# Fitting a nanobody to a mixed polar and hydrophobic site on a DUF4406 protein

This site asks a binder to do two things at once: cover exposed aromatic and aliphatic side chains, and satisfy the acids and hydroxyls beside them, which are costly to strip of water. The target is a DUF4406 domain-containing protein from Eubacteriales, and the binder is a nanobody. All structures and outcomes here reflect a prediction model's view of the interface, and none was measured in a lab.

Target sequence: MKLVYICSRYRADATHTVEEAVDSALYACSVAISKGYAPIAPHLYLPRCLDDNEPAERAAGTAAGLAFLAVCDEVWQWGKTITEGMAAELARAKELGIPIKVYNTLGIPYEQWNSVKLANDPAYIAECRKAGREL

Starting nanobody: EVQLVESGGGLVQPGGSLRLSCAASGFTFSSYYMSWVRQAPGKGLEWVSYIHKRGRWKNYADSVKGRFTISRDNSKNTLYLQMNSLRAEDTASYYCARIDHKDPPEMVWGQGTLVTVSS

Computed backbone of the complex, before any changes:
């Protein structure tokens, strides 16, 4: 079973809450499960046992998250906006040669979003029949 | 056969409200996250909202936060979108969607329901 690190925002800002970030990460985990991955999302639990306002505890949480990332087969960047915490995770993934895949909020890769297939579109159905794909 | 049928669209003035419905059949509705997506005339597809299979959590695009509310009634196999404080930029065809995270990913949606926000 492949391990996937969920790289997504956590901290609130002017337009995003912690609850929204948690809900988005939980959805990303559910998508990973549906695709046969074991998801790892330390920001779902580490902030609940560490004081993010204490620099040493924030640093320990970051280090623990990166340790989890280092054993994953893939990193999924969830959303196009990269926060400071996400940037550190993505940089570490690149350093280690771990593949990064970028998903939108609905769990569709950004490069496929504008071409996502409508299952009941007659043109798509015809395409599948020409290719011999089951609908 | 999986079917999704959207309804409740129409012409509304800015600041007005509409409630969209989506009737689902042909699958176990309560086992799936459900989404609303929209497409404005001449524009690409835009994600609007999604809801957990049992309604435990919800999420919204920034453009609709605070104005739109997604909900579901699993006993009636129905998804809803309450749209308040409508703006001209909300003009679009609205689709109730189930995302199949296949490779490549697919959507199942219906014919859509048109919402026009105009004076």
């Amino acid at each position: 079973m492949k391990l996937v690190y969920i790289c997504s925002r956590y901290r609130a800002d002017a337009t995003h809450t912690v609850e929204e970030a948690v809900d988005s990460a939980l959805y990303a985990c559910s998508v990973a499960i549906s695709k046969g991955y074991a998801p790892i999302a330390p920001h779902l639990y580490l902030p609940r046992c560490l004081d993010d306002n204490e620099p040493a505890e924030r640093a320990a949480g970051t280090a623990a998250g990166l340790a989890f990332l280092a054993v994953c087969d893939e990193v999924w960047q969830w959303g196009k906006t990269i926060t400071e915490g996400m940037a550190a995770e993505l940089a570490r993934a690149k350093e280690l040669g771990i593949p990064i895949k970028v998903y939108n909020t609905l769990g569709i890769p950004y490069e496929q979003w504008n071409s996502v297939k409508l299952a009941n579109d007659p043109a798509y159905i015809a395409e599948c029949r020409k290719a011999g794909r089951e609908l | 056969e999986v079917q999704l049928v959207e309804s409740g669209g129409g012409l509304v003035q800015p600041g007005g409200s509409l409630r969209l419905s989506c009737a689902a059949s042909g699958f176990t509705f309560s086992s799936y996250y459900m989404s609303w997506v929209r497409q404005a005339p001449g524009k690409g597809l835009e994600w609007v909202s999604y809801i957990h299979k049992r309604g435990r959590w919800k999420n919204y695009a920034d453009s609709v936060k605070g104005r739109f509310t997604i909900s579901r009634d699993n006993s009636k196999n129905t998804l809803y979108l309450q749209m308040n404080s409508l703006r001209a930029e909300d003009t679009a065809s609205y689709y109730c969607a189930r995302i199949d995270h296949k490779d490549p990913p697919e959507m199942v949606w219906g014919q859509g329901t048109l919402v026009t926000v105009s004076s």

Numbering is sequential along each chain, with no antibody scheme applied. Substitutions are always in the binder, and each round began from the best design so far.

## Round 1: Y50A/N59D

In CDR2, Y50 lay against target Y27 and L106, while N59 grazed target E20 and S24. With Y50A/N59D in place, the binder was predicted to underperform the starting design.

D59 hydrogen-bonded to target S24, but A50 hardly reached target L106, and binder K65 lost its salt bridge to target E20. Those losses may have outweighed the new bond.

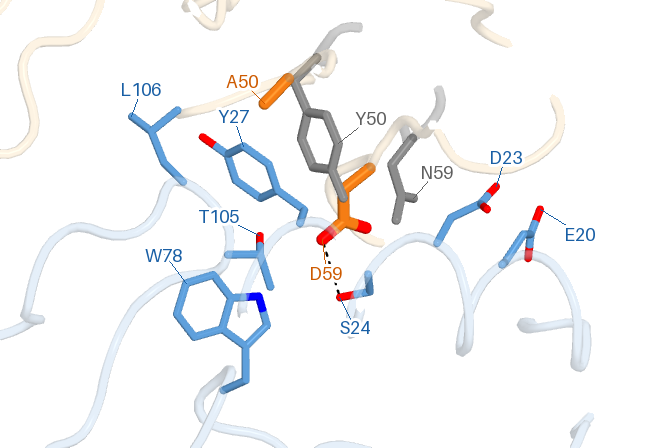
Y50A/N59D near target S24, Y27 and L106, with old side chains gray, new ones orange and target residues blue, as in all close-ups. Throughout, dashed lines are the polar contacts of just the one model drawn; some don't hold up in repeat predictions, and the text doesn't count them.

## Round 2: N59D

Here only N59, with its light contact to target E20 and S24, changed. Swapped into the starting design, N59D impaired predicted binding.

D59 merely brushed target S24, and binder K65 lost its hydrogen bond to the target T15 backbone. An acid without a good partner, close to target E20, was plausibly a liability in this arrangement.

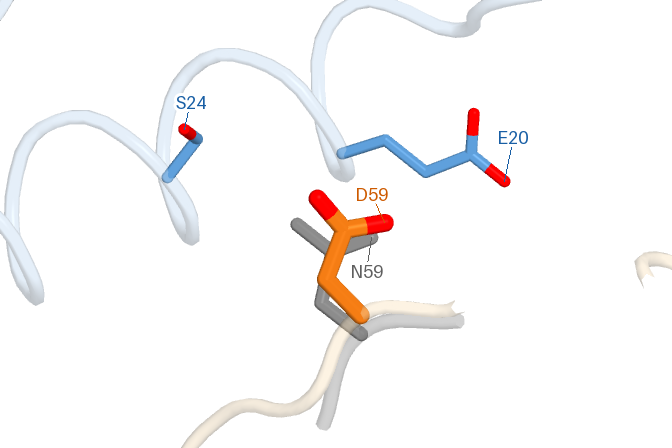
N59D beside target E20 and S24.

## Round 3: Y50A

This substitution removed only the ring that rested on target Y27 and L106. Against the starting design, predicted binding was far weaker.

The model could not place the binder reliably. With its neighbors unchanged, Y50 apparently supplied important hydrophobic contact.

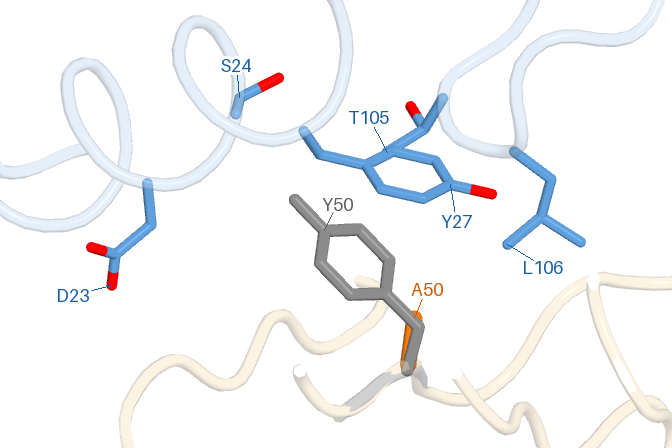
Y50A laid onto the earlier design's pose, near target Y27 and L106.

## Round 4: W57F/H101K

W57 in CDR2 touched target D23 and L26. H101 in CDR3 contacted target Y27, V31 and G107 and hydrogen-bonded to target K35 and L106. The predicted effect of W57F/H101K was detrimental.

F57 kept the tryptophan's partners. K101 traded the histidine's hydrogen bonds for one to target S30, and binder I99 left target I108. That hints at disturbed CDR3 packing, though neither substitution was tested alone.

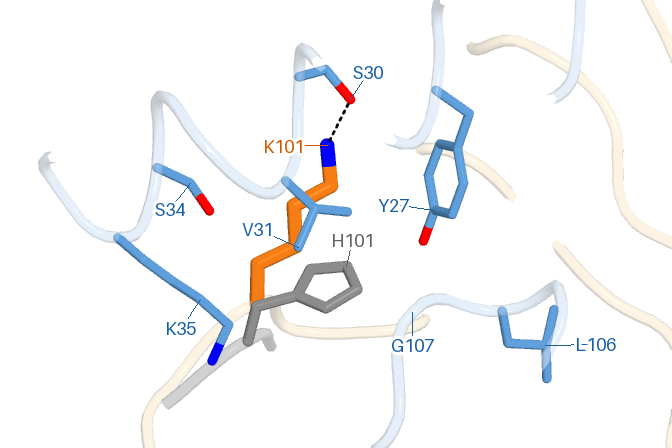
H101K among target Y27, S30, V31, S34 and K35.

## Round 5: Y33D/Y50A

Y33 in CDR1 leaned on target Y27, as did Y50, which also touched target L106. Set against the starting design, Y33D/Y50A was a stronger predicted binder and became the best design so far.

D33 hydrogen-bonded to target Y27, and little A50 now contacted target Y27 and L106. Binder W47 gained target N104 and Y110, and binder H52 bonded to target S30. Since Y50A alone had fared badly, removing both rings probably let this face settle closer. Y33D was never tested alone.

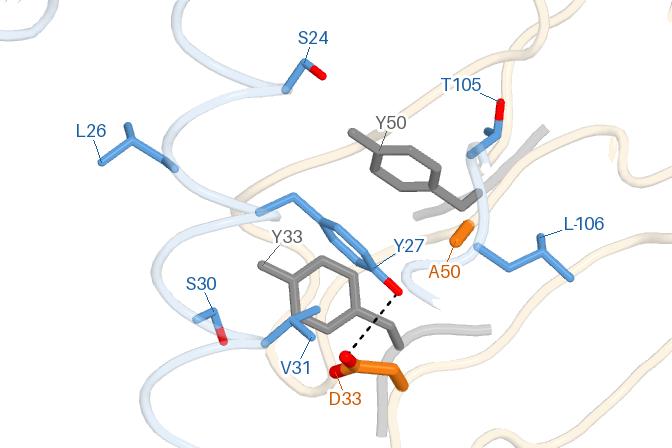
Y33D/Y50A around target Y27 and L106.

## Round 6: S35E

S35 in CDR1 sat against target L106. With S35E in place, the binder appeared in the prediction to underperform the best design so far.

E35 kept only faint contact with that leucine, and binder W47 lost target Y110 and W113. A longer, charged side chain likely suited this greasy spot poorly.

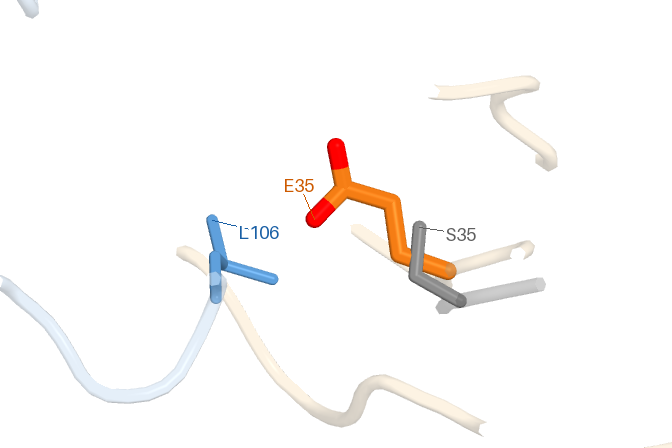
S35E next to target L106.

## Round 7: N59D

N59 now hydrogen-bonded to target S24 and the target T105 backbone, and touched target Y27. Swapped into this background, N59D boosted predicted binding and was carried forward.

D59 hydrogen-bonded to target S24 and W78, although the bonds from binder D33 and H52 disappeared. Unlike in round 2, the carboxylate had both a hydroxyl and an indole NH as donors, which likely explains the reversal.

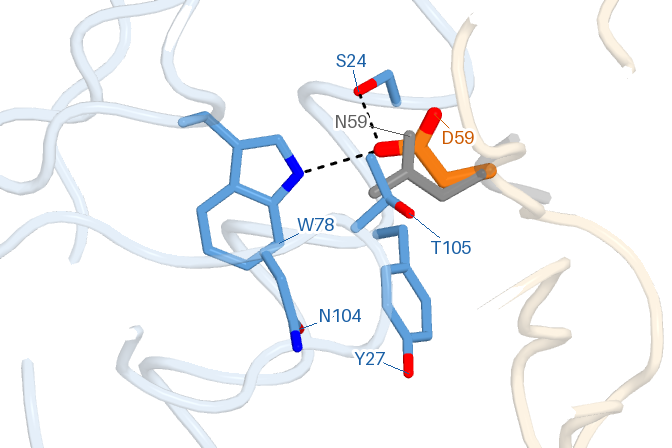
N59D with target S24, W78 and T105.

## Round 8: W57G

W57 at this stage covered target L26 and Y27. For W57G versus the best design so far, the prediction was stronger binding, so it was kept.

Glycine itself made little contact, but neighboring binder K58 formed backbone-to-backbone hydrogen bonds with target D23 and S24. Losing the indole presumably let the main chain approach the target.

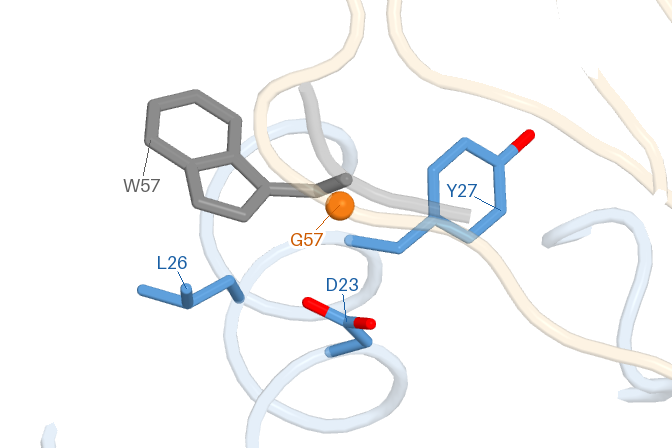
W57G beside target D23, L26 and Y27.

## Round 9: V108N

V108 in CDR3 only skimmed target N120. The computed effect of V108N was neutral, and valine stayed.

Asparagine made the same marginal contact, suggesting a peripheral position.

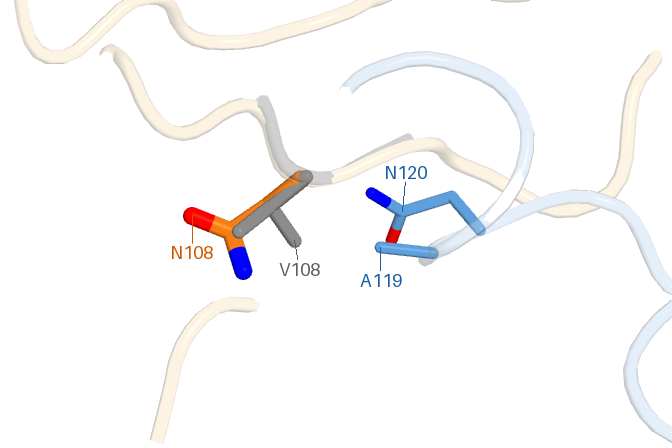
V108N near target A119 and N120.

## Round 10: G57V

G57 lay in light contact with target D23, L26 and Y27. Set against the best design so far, G57V was a far weaker predicted binder.

V57 pressed on target D23, and binder K58 lost its backbone bond to that residue. A branched side chain probably obstructed the close approach glycine allowed.

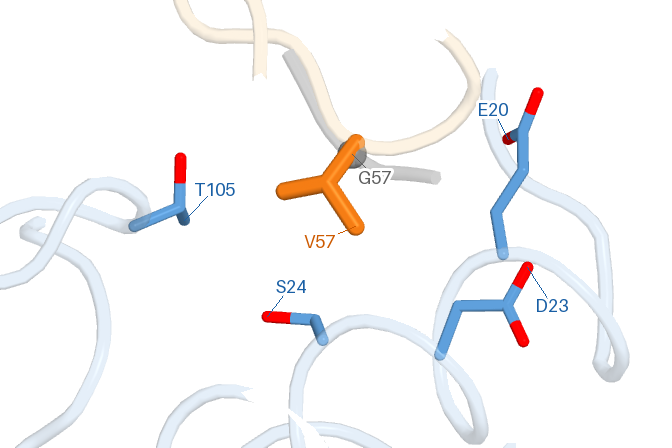
G57V near target D23 and S24, with the old binder laid onto the new pose.

## Round 11: E106R

E106 in CDR3 had no consistent target partner by now. With E106R in place, the binder was predicted to match the best design so far, which was retained.

Arginine found no partner either, so charge here seemed unimportant. A new backbone bond from binder K102 to target K35 brought no evident benefit.

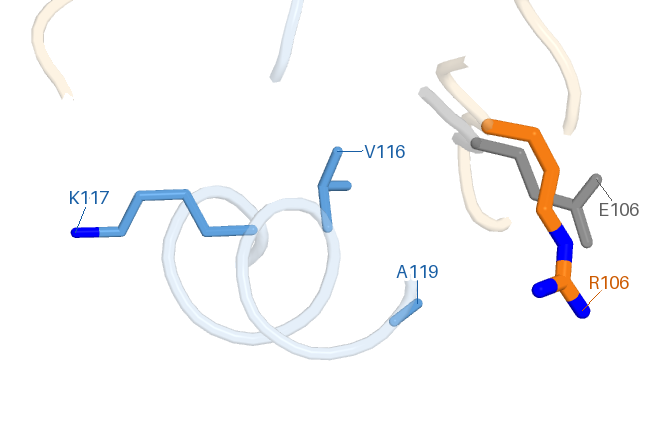
E106R near target V116, K117 and A119.

## Round 12: S35T/E106I

S35 touched target L106, while binder E106 was unengaged. Together, S35T/E106I did not appreciably alter predicted binding and were not kept.

T35 still met target L106, and binder I106 stayed free. Binder I99 gained target I108 while binder M107 lost target L106 and I108, perhaps an even trade.

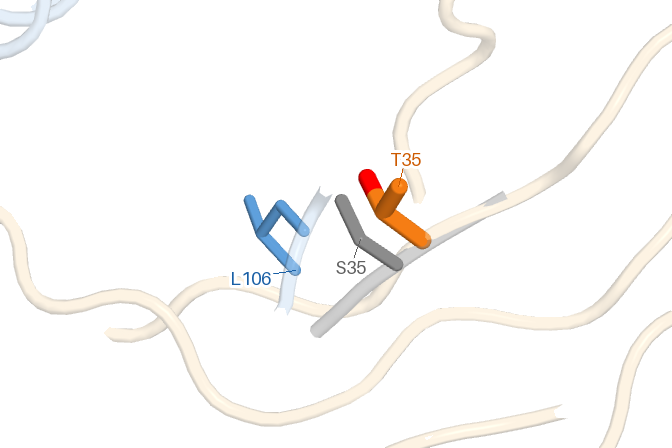
S35T against target L106.

## Round 13: H52I

H52 in CDR2 made glancing contact with target Y27 and S30. H52I versus the best design so far came out equivalent in the prediction, so histidine stayed.

I52 nestled against target S30, and binder R56 gained a salt bridge to target D23. Exposed ion pairs often add little, which may apply here.

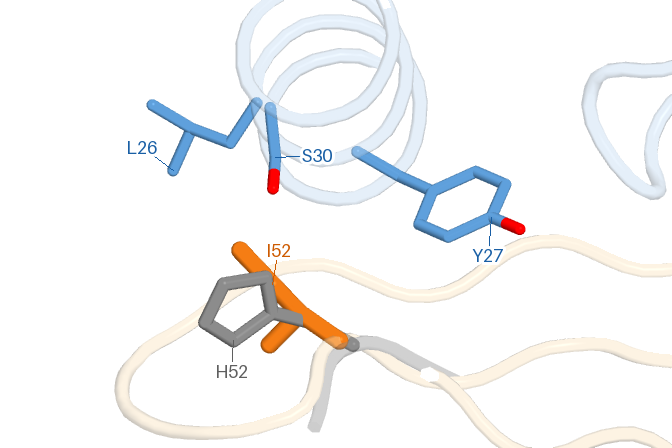
H52I by target L26, Y27 and S30.

## Round 14: A50M/E106G

A50 fitted against target Y27 and L106, and binder E106 lacked a partner. The predicted effect of A50M/E106G was severely detrimental.

No dependable pose emerged. Methionine may have overfilled the space left once the interface had resettled, but glycine could also have loosened CDR3.

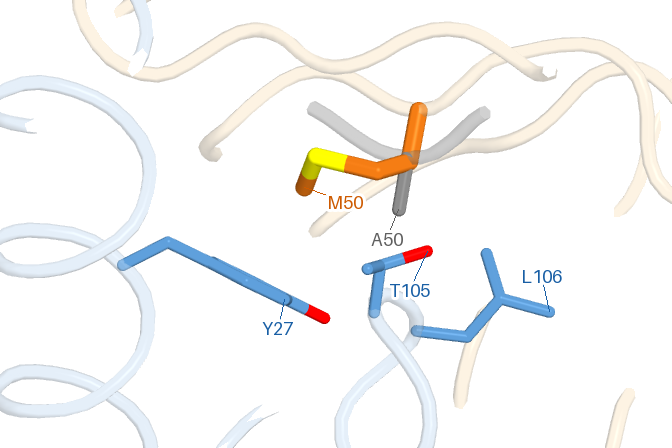
A50M near target Y27, T105 and L106.

## Round 15: K58R

K58 in CDR2 bonded backbone to backbone with target D23 and S24. The K58R variant was an equivalent predicted binder and was not adopted.

Arginine preserved those bonds, as expected for contacts made through the main chain.

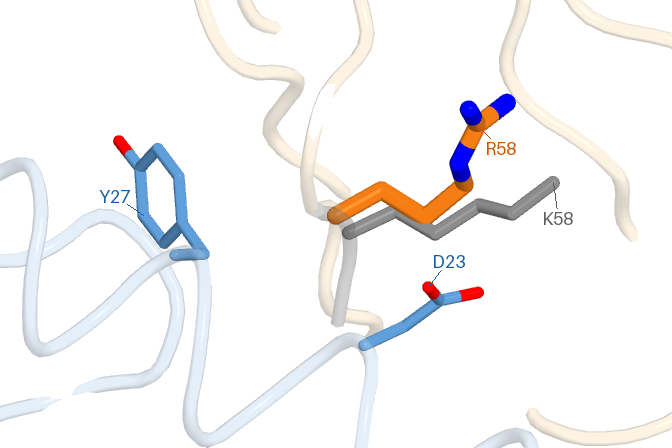
K58R near target D23 and Y27.

## Round 16: D59H/I99R

D59 hydrogen-bonded to target S24 and W78, and I99 in CDR3 rested on target L106. With D59H/I99R in place, the binder was predicted to fall far short of the best design so far.

The model found no convincing placement. Either losing the carboxylate or pushing a charge against the leucine could have been responsible.

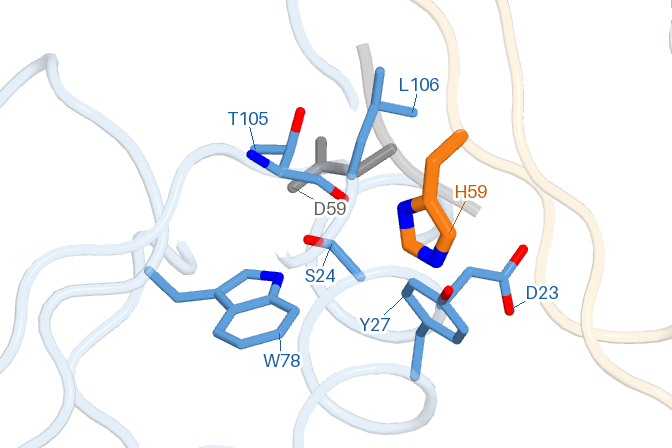
D59H near target S24, W78 and T105.

## Round 17: H101W/E106W

H101 hydrogen-bonded to target Y27 and touched target V31 and G107, while binder E106 remained free. Swapped in together, H101W/E106W greatly impaired predicted binding.

The binder adopted a different pose, with W101 on target I108, Q112, W113 and V116, and W106 on target Y124 and L135. These hydrophobic contacts apparently could not replace the previous fit, and neither tryptophan can be singled out.

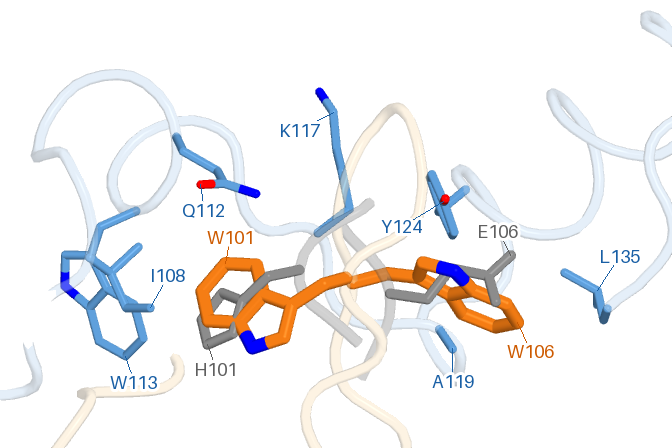
H101W/E106W near target I108, W113, Y124 and L135, with the old binder laid onto the new pose.

## Round 18: H52V

H52 again started in slight contact with target Y27 and S30. Compared with the best design so far, H52V was predicted to be equivalent and was not kept.

Valine touched both just as lightly, and binder R56 again paired with target D23. Position 52 seemed tolerant.

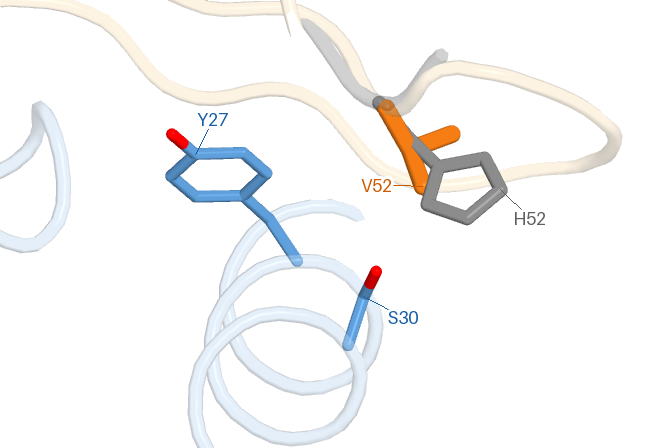
H52V beside target Y27 and S30.

## The best design and what this target wants

The overall best was the round 8 design, Y33D/Y50A/W57G/N59D, with a confidently modelled interface and far stronger predicted binding than the start.

Final nanobody: EVQLVESGGGLVQPGGSLRLSCAASGFTFSSYDMSWVRQAPGKGLEWVSAIHKRGRGKDYADSVKGRFTISRDNSKNTLYLQMNSLRAEDTASYYCARIDHKDPPEMVWGQGTLVTVSS

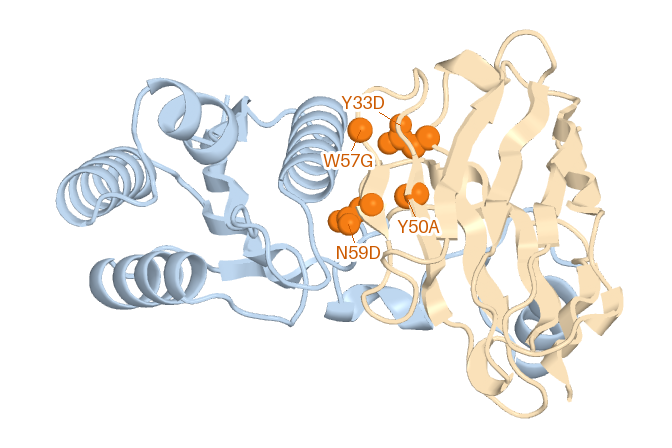
The final complex, with the target pale blue, the binder pale orange and side chains that differ from the start as orange spheres.

The predictions favor a low-profile binder face over target Y27 and L106: aspartate at 33 together with alanine at 50, and a small, uncharged residue at 35. On that background they favor aspartate at 59, accepting hydrogen bonds from target S24 and W78, and glycine at 57, which seems to let the backbone of 58 reach target D23 and S24.

Binder L45, W47, I99, P105 and M107 provided hydrophobic cover across target L106, I108, Y110, W113 and V116, while binder H101 bonded to target Y27. These look worth preserving, although none was changed alone. Binder positions 52, 58 and 108 tolerated the substitutions tried, and 106 accepted arginine or, alongside S35T, isoleucine.

The predictions argue against glutamate at 35 and valine at 57. Less certainly, because the changes came in pairs, they discourage renewed bulk at 50, arginine at 99 and replacing H101. They also warn against judging a substitution apart from its neighbors: Y50A and N59D each lowered predicted binding in the starting nanobody, yet both ended up in the best design.